# Side-chain replacements in a minibinder against ribosomal protein uL18

The starting design is a helical minibinder of 73 residues that rests its first and third helices against large ribosomal subunit protein uL18, from Bacteria candidate phyla. All structures and binding outcomes described here are computed, and none has been measured.

Starting design: SEEDRRENREALEQIERRARELRDPEIRRRIVGEVRSVAENEENPDVVGEALMQAHIRVQRALQREAAEAAAQ

Target: MISKVVHRKNKRERRRFRIRGKVVGDSQKPRLSVFRSNRYIYGQVIDDTAGKTLVDVSALVKGTHKGVSKLAAAKKCGEELGKLTIKAGITKIGFDRGGYKYTGRVKGFADGVRSAGVKF

In silico complex, binder last:
Amino acid sequence: MISKVVHRKNKRERRRFRIRGKVVGDSQKPRLSVFRSNRYIYGQVIDDTAGKTLVDVSALVKGTHKGVSKLAAAKKCGEELGKLTIKAGITKIGFDRGGYKYTGRVKGFADGVRSAGVKF
Amino acid sequence: SEEDRRENREALEQIERRARELRDPEIRRRIVGEVRSVAENEENPDVVGEALMQAHIRVQRALQREAAEAAAQ
Repeated sequence: MISKVVHRKNKRERRRFRIRGKVVGDSQKPRLSVFRSNRYIYGQVIDDTAGKTLVDVSALVKGTHKGVSKLAAAKKCGEELGKLTIKAGITKIGFDRGGYKYTGRVKGFADGVRSAGVKF
Repeated sequence: SEEDRRENREALEQIERRARELRDPEIRRRIVGEVRSVAENEENPDVVGEALMQAHIRVQRALQREAAEAAAQ
């Protein structure tokens, strides 16, 4: 009896460095995509089936990062994205780490989004 | 620092993934090529990180324009 998905070789070694598989968003549960550089973190809420970005905080990113630690900026930017997401009528999202580990600034950003009432 | 450079390499990979969604290959090649050149030639990771953020924003805006153009057709 073959019963284990874990032996599929085509998933390869990427599991050690990034999330296996791809989060696909739709209008009911859009994808929260995270972008992080050495200085900045922000995100977008994307409906992949429509090819549309539903919520974007890129215009706010420098303001949320000014005068604070990188971790505090991540939390603030996540909170701002979460507020806009709720205002747009979106309460559930699929979190797409995009190959980032769920620690540090990425976790802080996610915590900020949750603090505004977004579920994931 | 090596951590800064690693974070910037990850950012470039995400820009490349997002840019593959662009329908116009010329726009994709220009944005990715320009930021890749900065990442290869600039030693200061803060300068690179700023360029990466701007490139990601440009890709996002190009995708929004393509979606709007498709809806108008």

On helix 1, binder Ala11 and Ile15 lie against target Phe35, a strand residue, while Glu7 and Glu10 pair with target arginines. Helix 3 meets the target loop from Asn38 to Tyr40 through Asp46 and Glu50, then continues over target Tyr42 and Gln44 with His56 and Gln60.

Each round modifies the best design so far and is compared with it. Residues belong to the binder unless marked as the target's.

## Round 1: leucine in place of Asp4, phenylalanine in place of Glu13

Following these two replacements, the binder is predicted to hold the target far less tightly. Asp4 originally rests on target Asn38, while Glu13 has no lasting contact. The variant cannot be placed reliably on the target, so its contacts offer no explanation, and it is dropped.

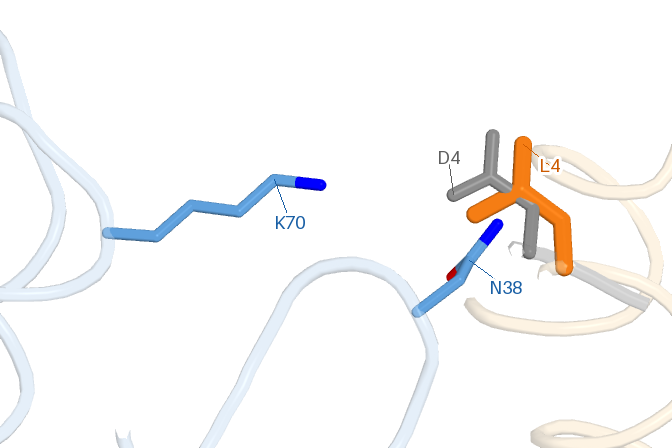
Leucine (orange) in place of binder Asp4 (gray), with target Asn38 and Lys70 (blue). Only one of the repeated predictions is pictured each time, with dashes for its possible hydrogen bonds; the description keeps to bonds found in a majority of the models.

## Round 2: isoleucine in place of Arg17

In the Ile17 variant, predicted binding is about as strong as in the starting design. Arg17 only grazes target Gly98, and isoleucine finds no steady partner. Nearby, Gln14 trades hydrogen bonds to target Val34 and Tyr100 for one to the target Gly98 backbone. Position 17 appears to contribute little here, and arginine stays.

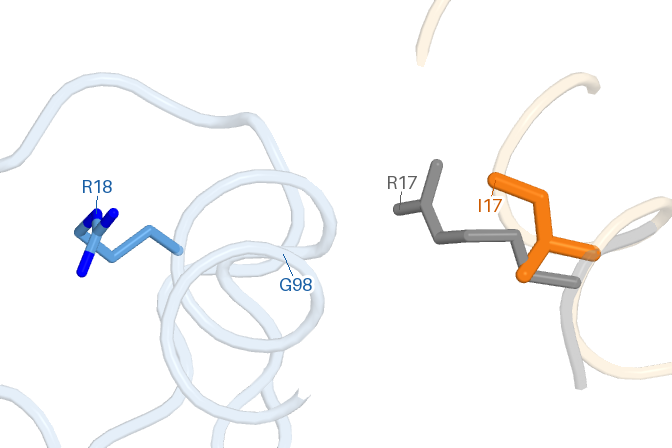
Isoleucine in place of binder Arg17, with target Arg18 and Gly98.

## Round 3: threonine in place of Asp46, valine in place of Met53

The binder with Thr46 and Val53 is predicted to underperform the starting design and is set aside. Asp46 hydrogen-bonds to target Asn38, and Met53 spans target Tyr40, Val61 and Lys62. Short, branched side chains may fail to reproduce these contacts, but the variant's position is too uncertain to tell.

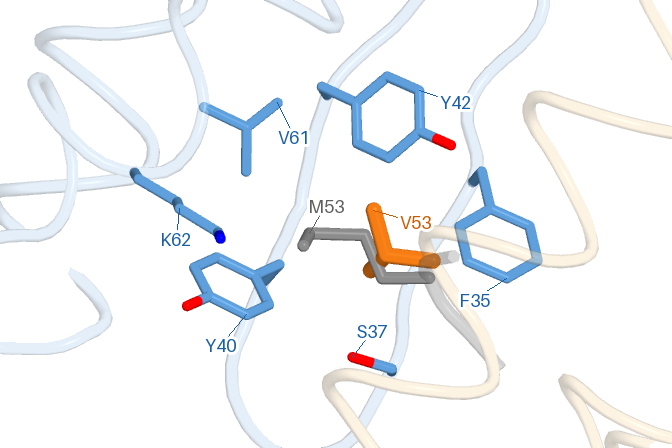
Valine in place of binder Met53, with target Phe35, Tyr40, Tyr42, Val61 and Lys62.

## Round 4: leucine in place of Asp4

When Leu4 is introduced alone, the modelled complex is weaker, so aspartate stays. Both side chains lie against target Asn38, and Gln64 gains contact with target Thr53, which leaves the loss unexplained. The larger loss in round 1 suggests that Phe13 adds harm in that pairing.

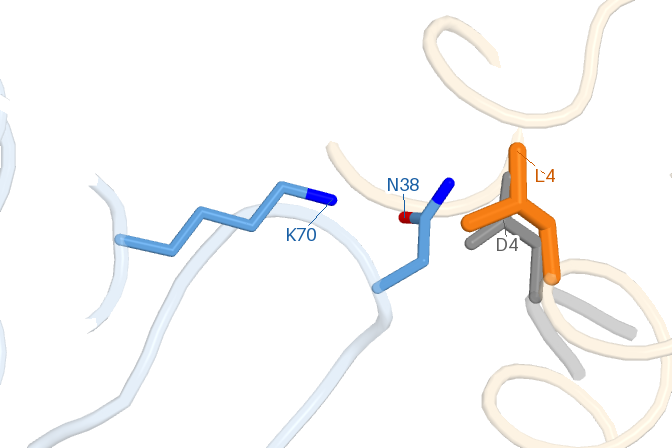
Leucine in place of binder Asp4, with target Asn38 and Lys70.

## Round 5: alanine in place of Gly49

With alanine at position 49, predicted binding goes up. Gly49 only brushes the target loop, whereas alanine settles against target Arg39. Binder Arg18 also loses its close approach to the like-charged target Arg31, although the Pro45 backbone gives up a hydrogen bond to target Asn38. The added methyl group plausibly fills a small gap and steadies helix 3. This becomes the best design so far.

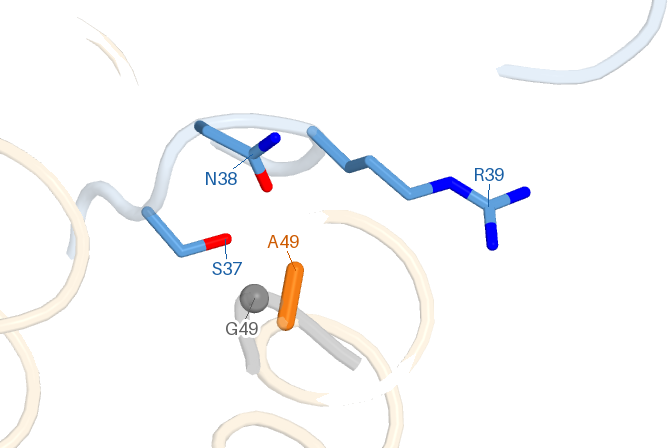
Alanine in place of binder Gly49, with target Ser37, Asn38 and Arg39.

## Round 6: tyrosine in place of Ala11, serine in place of Gln64

Following these replacements, the binder is expected to bind far less tightly than the Ala49 design, and neither is kept. Ala11 fits against target Phe35 and Ser37, while Gln64 skims target Thr53. No dependable arrangement emerges for the variant. Tyrosine may be too bulky, but its effect cannot be separated from serine's.

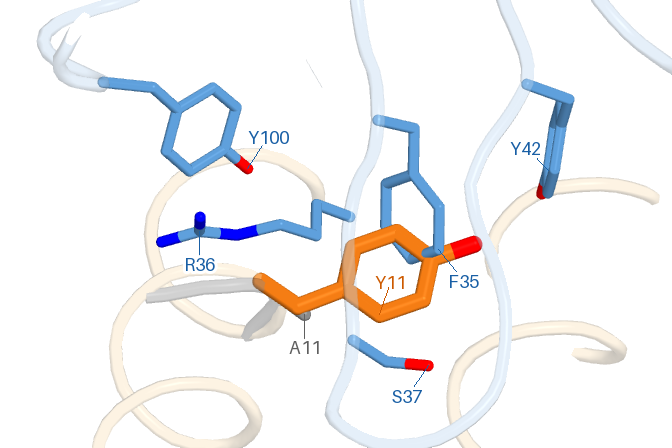
Tyrosine in place of binder Ala11, overlaid on the earlier design's pose, with target Phe35, Arg36, Ser37, Tyr42 and Tyr100.

## Round 7: glutamine in place of Asp46

In the Gln46 variant, predicted binding is far weaker than in the best design so far. Glutamine still leans on target Arg39 but loses aspartate's hydrogen bond to target Asn38. The shorter, negatively charged side chain probably suits both the geometry and the basic character of this loop. Asp46 is retained.

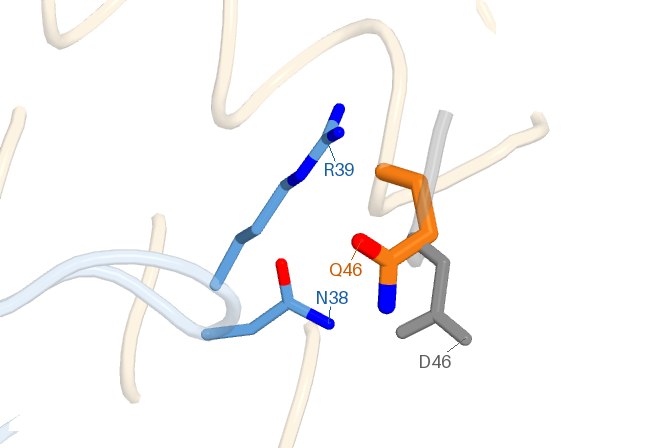
Glutamine in place of binder Asp46, with target Asn38 and Arg39.

## Round 8: tyrosine in place of Glu50, lysine in place of Ile57

The binder with Tyr50 and Lys57 is predicted to underperform the best design so far. Glu50 forms salt bridges with target Arg39 and Lys62 and hydrogen-bonds to target Tyr40, whereas tyrosine merely rests on that lysine. Lys57 also loosens the contact that isoleucine makes with target Ser58. Lost charge pairing and poorer packing could each contribute, and both replacements are dropped.

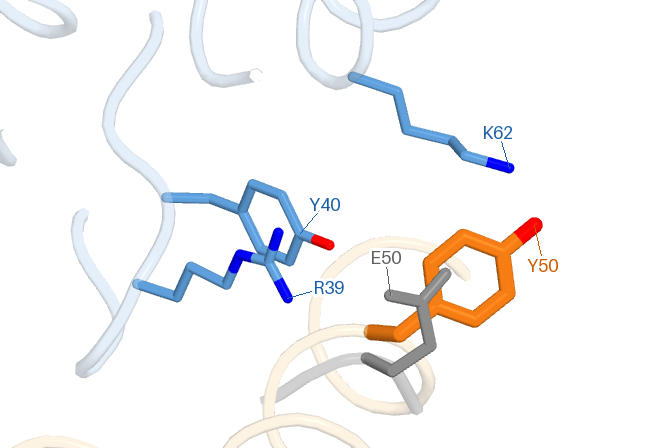
Tyrosine in place of binder Glu50, with target Arg39, Tyr40 and Lys62.

## Round 9: tryptophan in place of Ala11

When Trp11 is introduced, the computed complex is far weaker. As with tyrosine here, the binder finds no reliable placement. This single replacement supports the inference that helix 1 passes too close to target Phe35 and Ser37 to admit a large ring. Alanine stays.

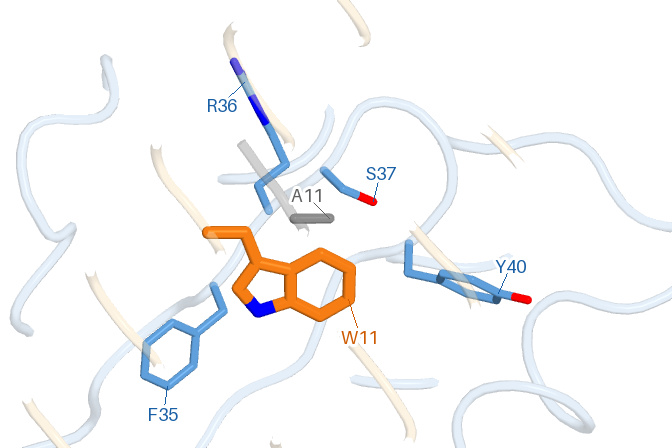
Tryptophan in place of binder Ala11, with target Phe35, Arg36, Ser37 and Tyr40.

## Round 10: aspartate in place of Glu50, tryptophan in place of His56

With Asp50 and Trp56 together, predicted binding goes down sharply, and the pair is discarded. Aspartate keeps the links to target Arg39 and Tyr40 but loses the salt bridge to target Lys62. Tryptophan still lies against target Phe35 and Tyr42, without histidine's hydrogen bond to the latter. This round alone cannot apportion the loss.

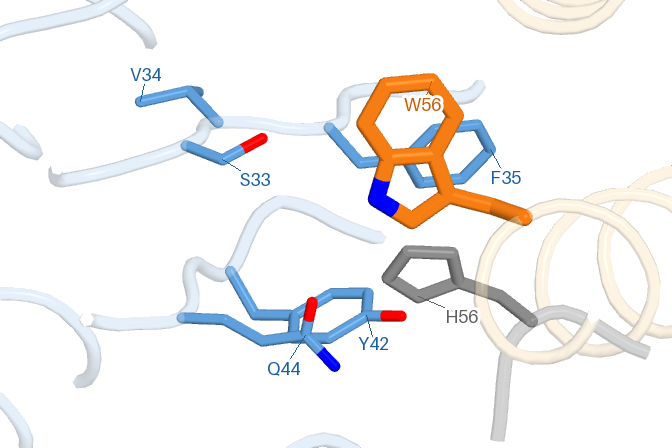
Tryptophan in place of binder His56, with target Ser33, Val34, Phe35, Tyr42 and Gln44.

## Round 11: glutamine in place of Pro45, asparagine in place of His56

Following these replacements, the binder is predicted to bind less tightly, so the Ala49 design stands. Position 45 hardly reaches target Asn38 with either side chain. Asn56 preserves the hydrogen bond to target Tyr42 and contact with target Phe35, but no longer packs against the tyrosine. That lost packing may matter, although contacts are also gained and lost elsewhere.

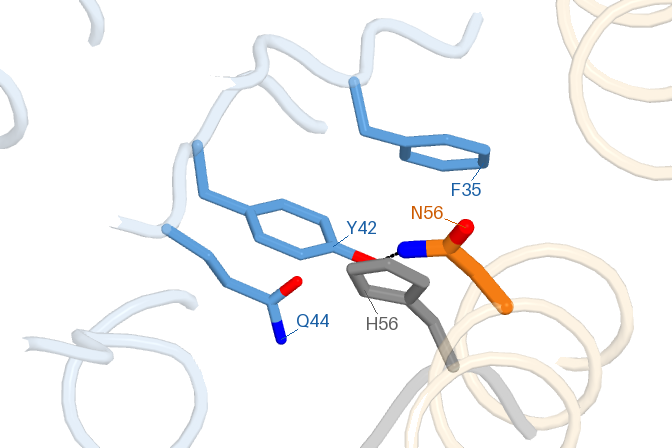
Asparagine in place of binder His56, with target Phe35, Tyr42 and Gln44.

## Round 12: alanine in place of Arg18, lysine in place of Asp46

In the variant with Ala18 and Lys46, modelled binding is weaker than in the best design so far. Alanine gives up arginine's hydrogen bonds to target Gln44 and Thr53 and its contact with target Ile46. Lysine loses the hydrogen bond to target Asn38 and brings positive charge near target Arg39. Either could be responsible, and neither is kept.

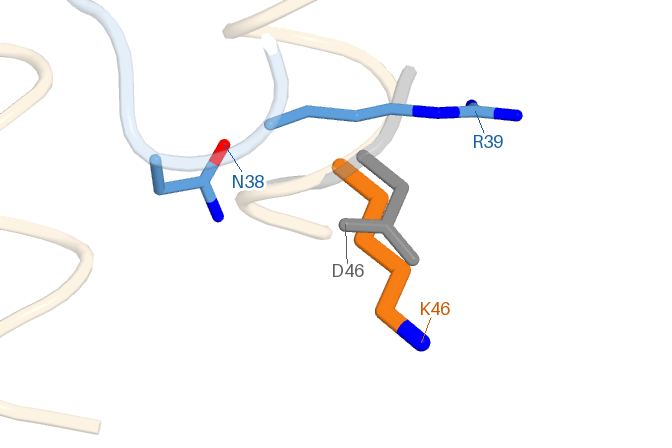
Lysine in place of binder Asp46, with target Asn38 and Arg39.

## Round 13: glutamine in place of Glu7, serine in place of Gln14

The binder with Gln7 and Ser14 is predicted to roughly match the best design so far and is not adopted. Gln7 turns a salt bridge with target Arg105 into a hydrogen bond and adds contact with target Arg36. Ser14 loses the hydrogen bond to the target Val34 backbone and only brushes target Phe35. Both positions may be tolerant, or the effects may cancel.

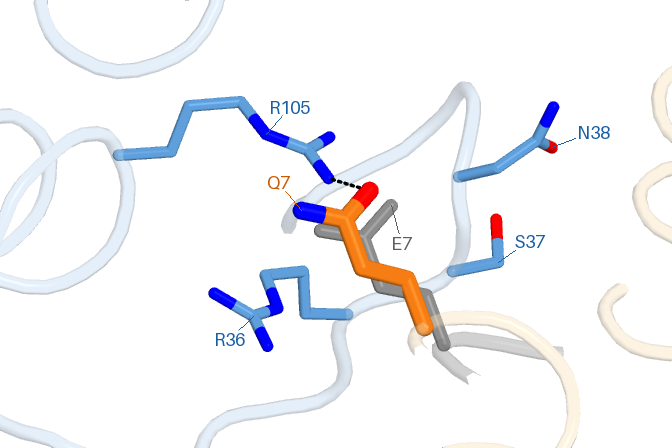
Glutamine in place of binder Glu7, with target Arg36, Ser37, Asn38 and Arg105.

## Round 14: serine in place of Gln64

When Ser64 is introduced alone, the predicted complex is weaker, and glutamine stays. Where Gln64 skims target Thr53, serine hydrogen-bonds to target Asp48 and the target Asp47 backbone. However, the binder shifts: Ala49 leaves target Arg39, and Arg18 loses its bond to target Thr53 and nears target Arg31. These costs apparently outweigh the gains, which include new salt bridges to target Lys70 and Asp96.

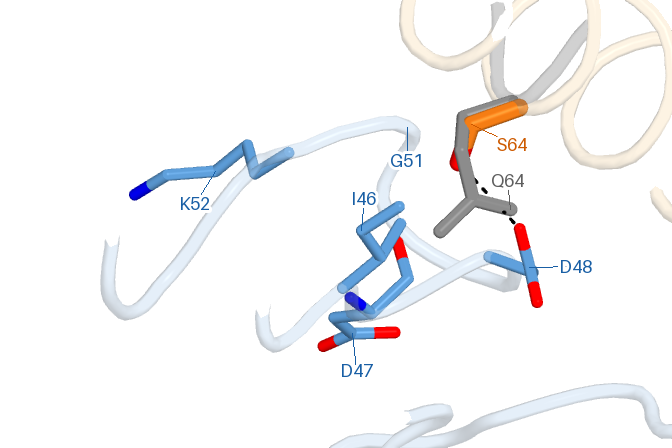
Serine in place of binder Gln64, with the earlier binder overlaid on the new pose and target Ile46, Asp47, Asp48, Gly51 and Lys52.

## Round 15: lysine in place of Glu10

With lysine at position 10, predicted binding stays about level, and the replacement is not kept. The salt bridge from Glu10 to target Arg36 disappears, and contact with target Tyr100 fades. Binder Glu7 picks up the same arginine, which may explain why the charge reversal is tolerated.

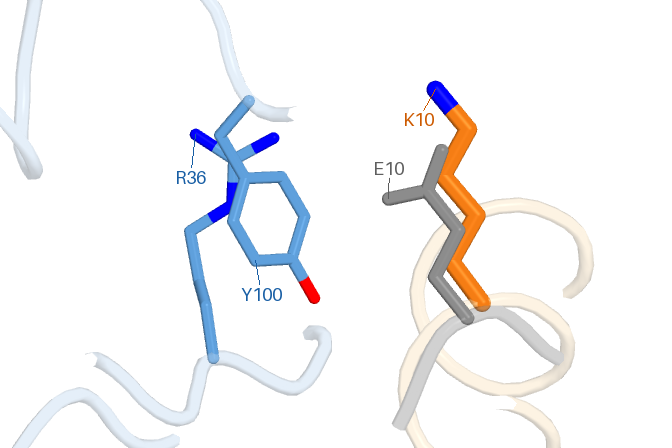
Lysine in place of binder Glu10, with target Arg36 and Tyr100.

## Round 16: histidine in place of Gln14, aspartate in place of Glu50

Following these replacements, the binder is predicted to bind more tightly, and both join Ala49 in the best design so far. Like glutamine, His14 hydrogen-bonds to the target Val34 backbone and lies against target Phe35. Asp50 holds target Arg39 and Tyr40 but loses target Lys62. The contacts do not explain the gain, though histidine's ring may fit the phenylalanine better. The result suggests that Trp56 is the main liability in round 10.

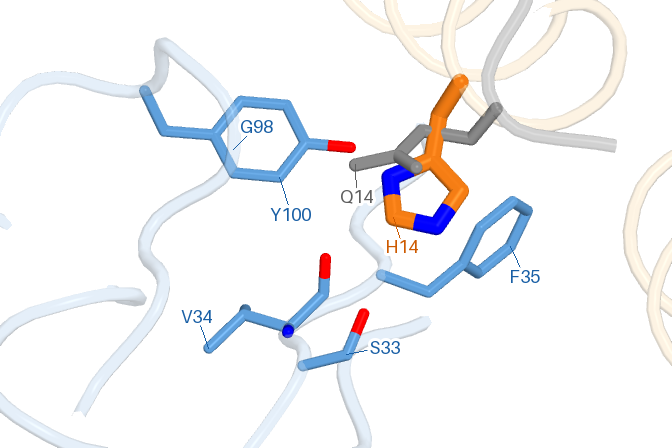
Histidine in place of binder Gln14, with target Ser33, Val34, Phe35, Gly98 and Tyr100.

## Round 17: lysine in place of Arg17, isoleucine in place of Asp46

In the variant with Lys17 and Ile46, computed binding is far weaker, and the pair is dropped. Arg17 by now hydrogen-bonds to the target Gly98 backbone, which lysine fails to do. Ile46 touches target Arg39, but its side chain cannot hydrogen-bond to target Asn38. His14 and Gln64 also lose bonds to the target backbone. Earlier single replacements point to position 46 as the likelier cause.

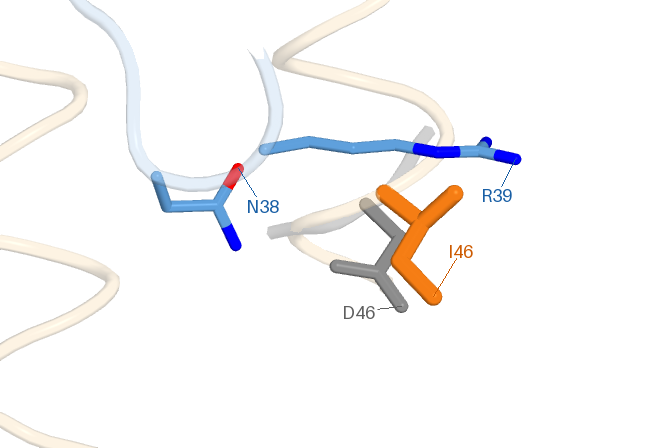
Isoleucine in place of binder Asp46, with target Asn38 and Arg39.

## Round 18: glutamine in place of Pro45, aspartate in place of Gln64

The binder with Gln45 and Asp64 is predicted to outbind the best design so far, and both are kept. Position 45 still only grazes target Asn38. Asp64 retains the hydrogen bond that Gln64 now makes to the target Thr53 backbone and adds one to its hydroxyl. Binder Asn8, His56 and Gln60 gain hydrogen bonds to target Asn38, Gln44 and Asp56, respectively. This wider polar network may explain the gain, though neither replacement is tested alone.

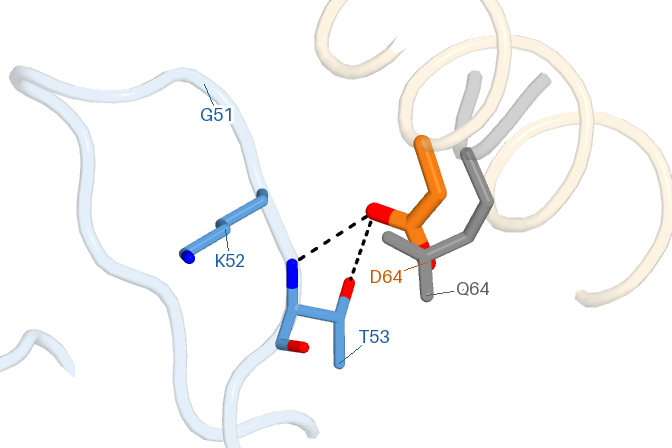
Aspartate in place of binder Gln64, with target Gly51, Lys52 and Thr53.

## The design with His14, Gln45, Ala49, Asp50 and Asp64

The design from round 18 is the best overall. It is predicted to bind far better than the starting design, and its interface is modelled with confidence.

Final design: SEEDRRENREALEHIERRARELRDPEIRRRIVGEVRSVAENEENQDVVADALMQAHIRVQRALDREAAEAAAQ

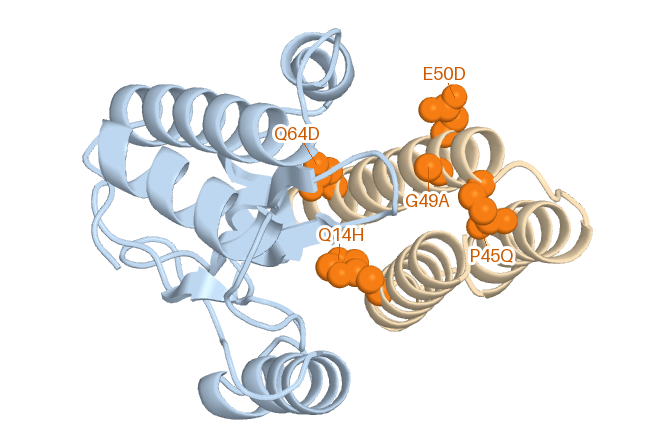
The whole final complex, with the target in pale blue, the binder in pale orange and side chains that differ from the start as orange spheres.

## What this target wants from a binder

The predictions favor close packing around target Phe35, Tyr40 and Tyr42, bordered by polar contacts. On helix 1, this means a small residue at position 11, hydrophobic Ile15, and a side chain such as His14 that reaches the target backbone. On helix 3, flexible Met53 covers the target tyrosines, while His56 combines ring packing with hydrogen bonding.

At the target's Asn38 and Arg39, the predictions favor aspartate at binder position 46, alanine over glycine at 49, and an acidic residue at 50. Single replacements support the first two preferences. Further along, Gln60 and Asp64 supply hydrogen bonds, although Asp64 is favored only as tested, together with Gln45, as is His14 with Asp50.

Positions 7, 10 and 17 appear more forgiving. The predictions disfavor large aromatic residues at 11 and probably 56, leucine at 4, serine at 64, and every tested variant that gives up Asp46.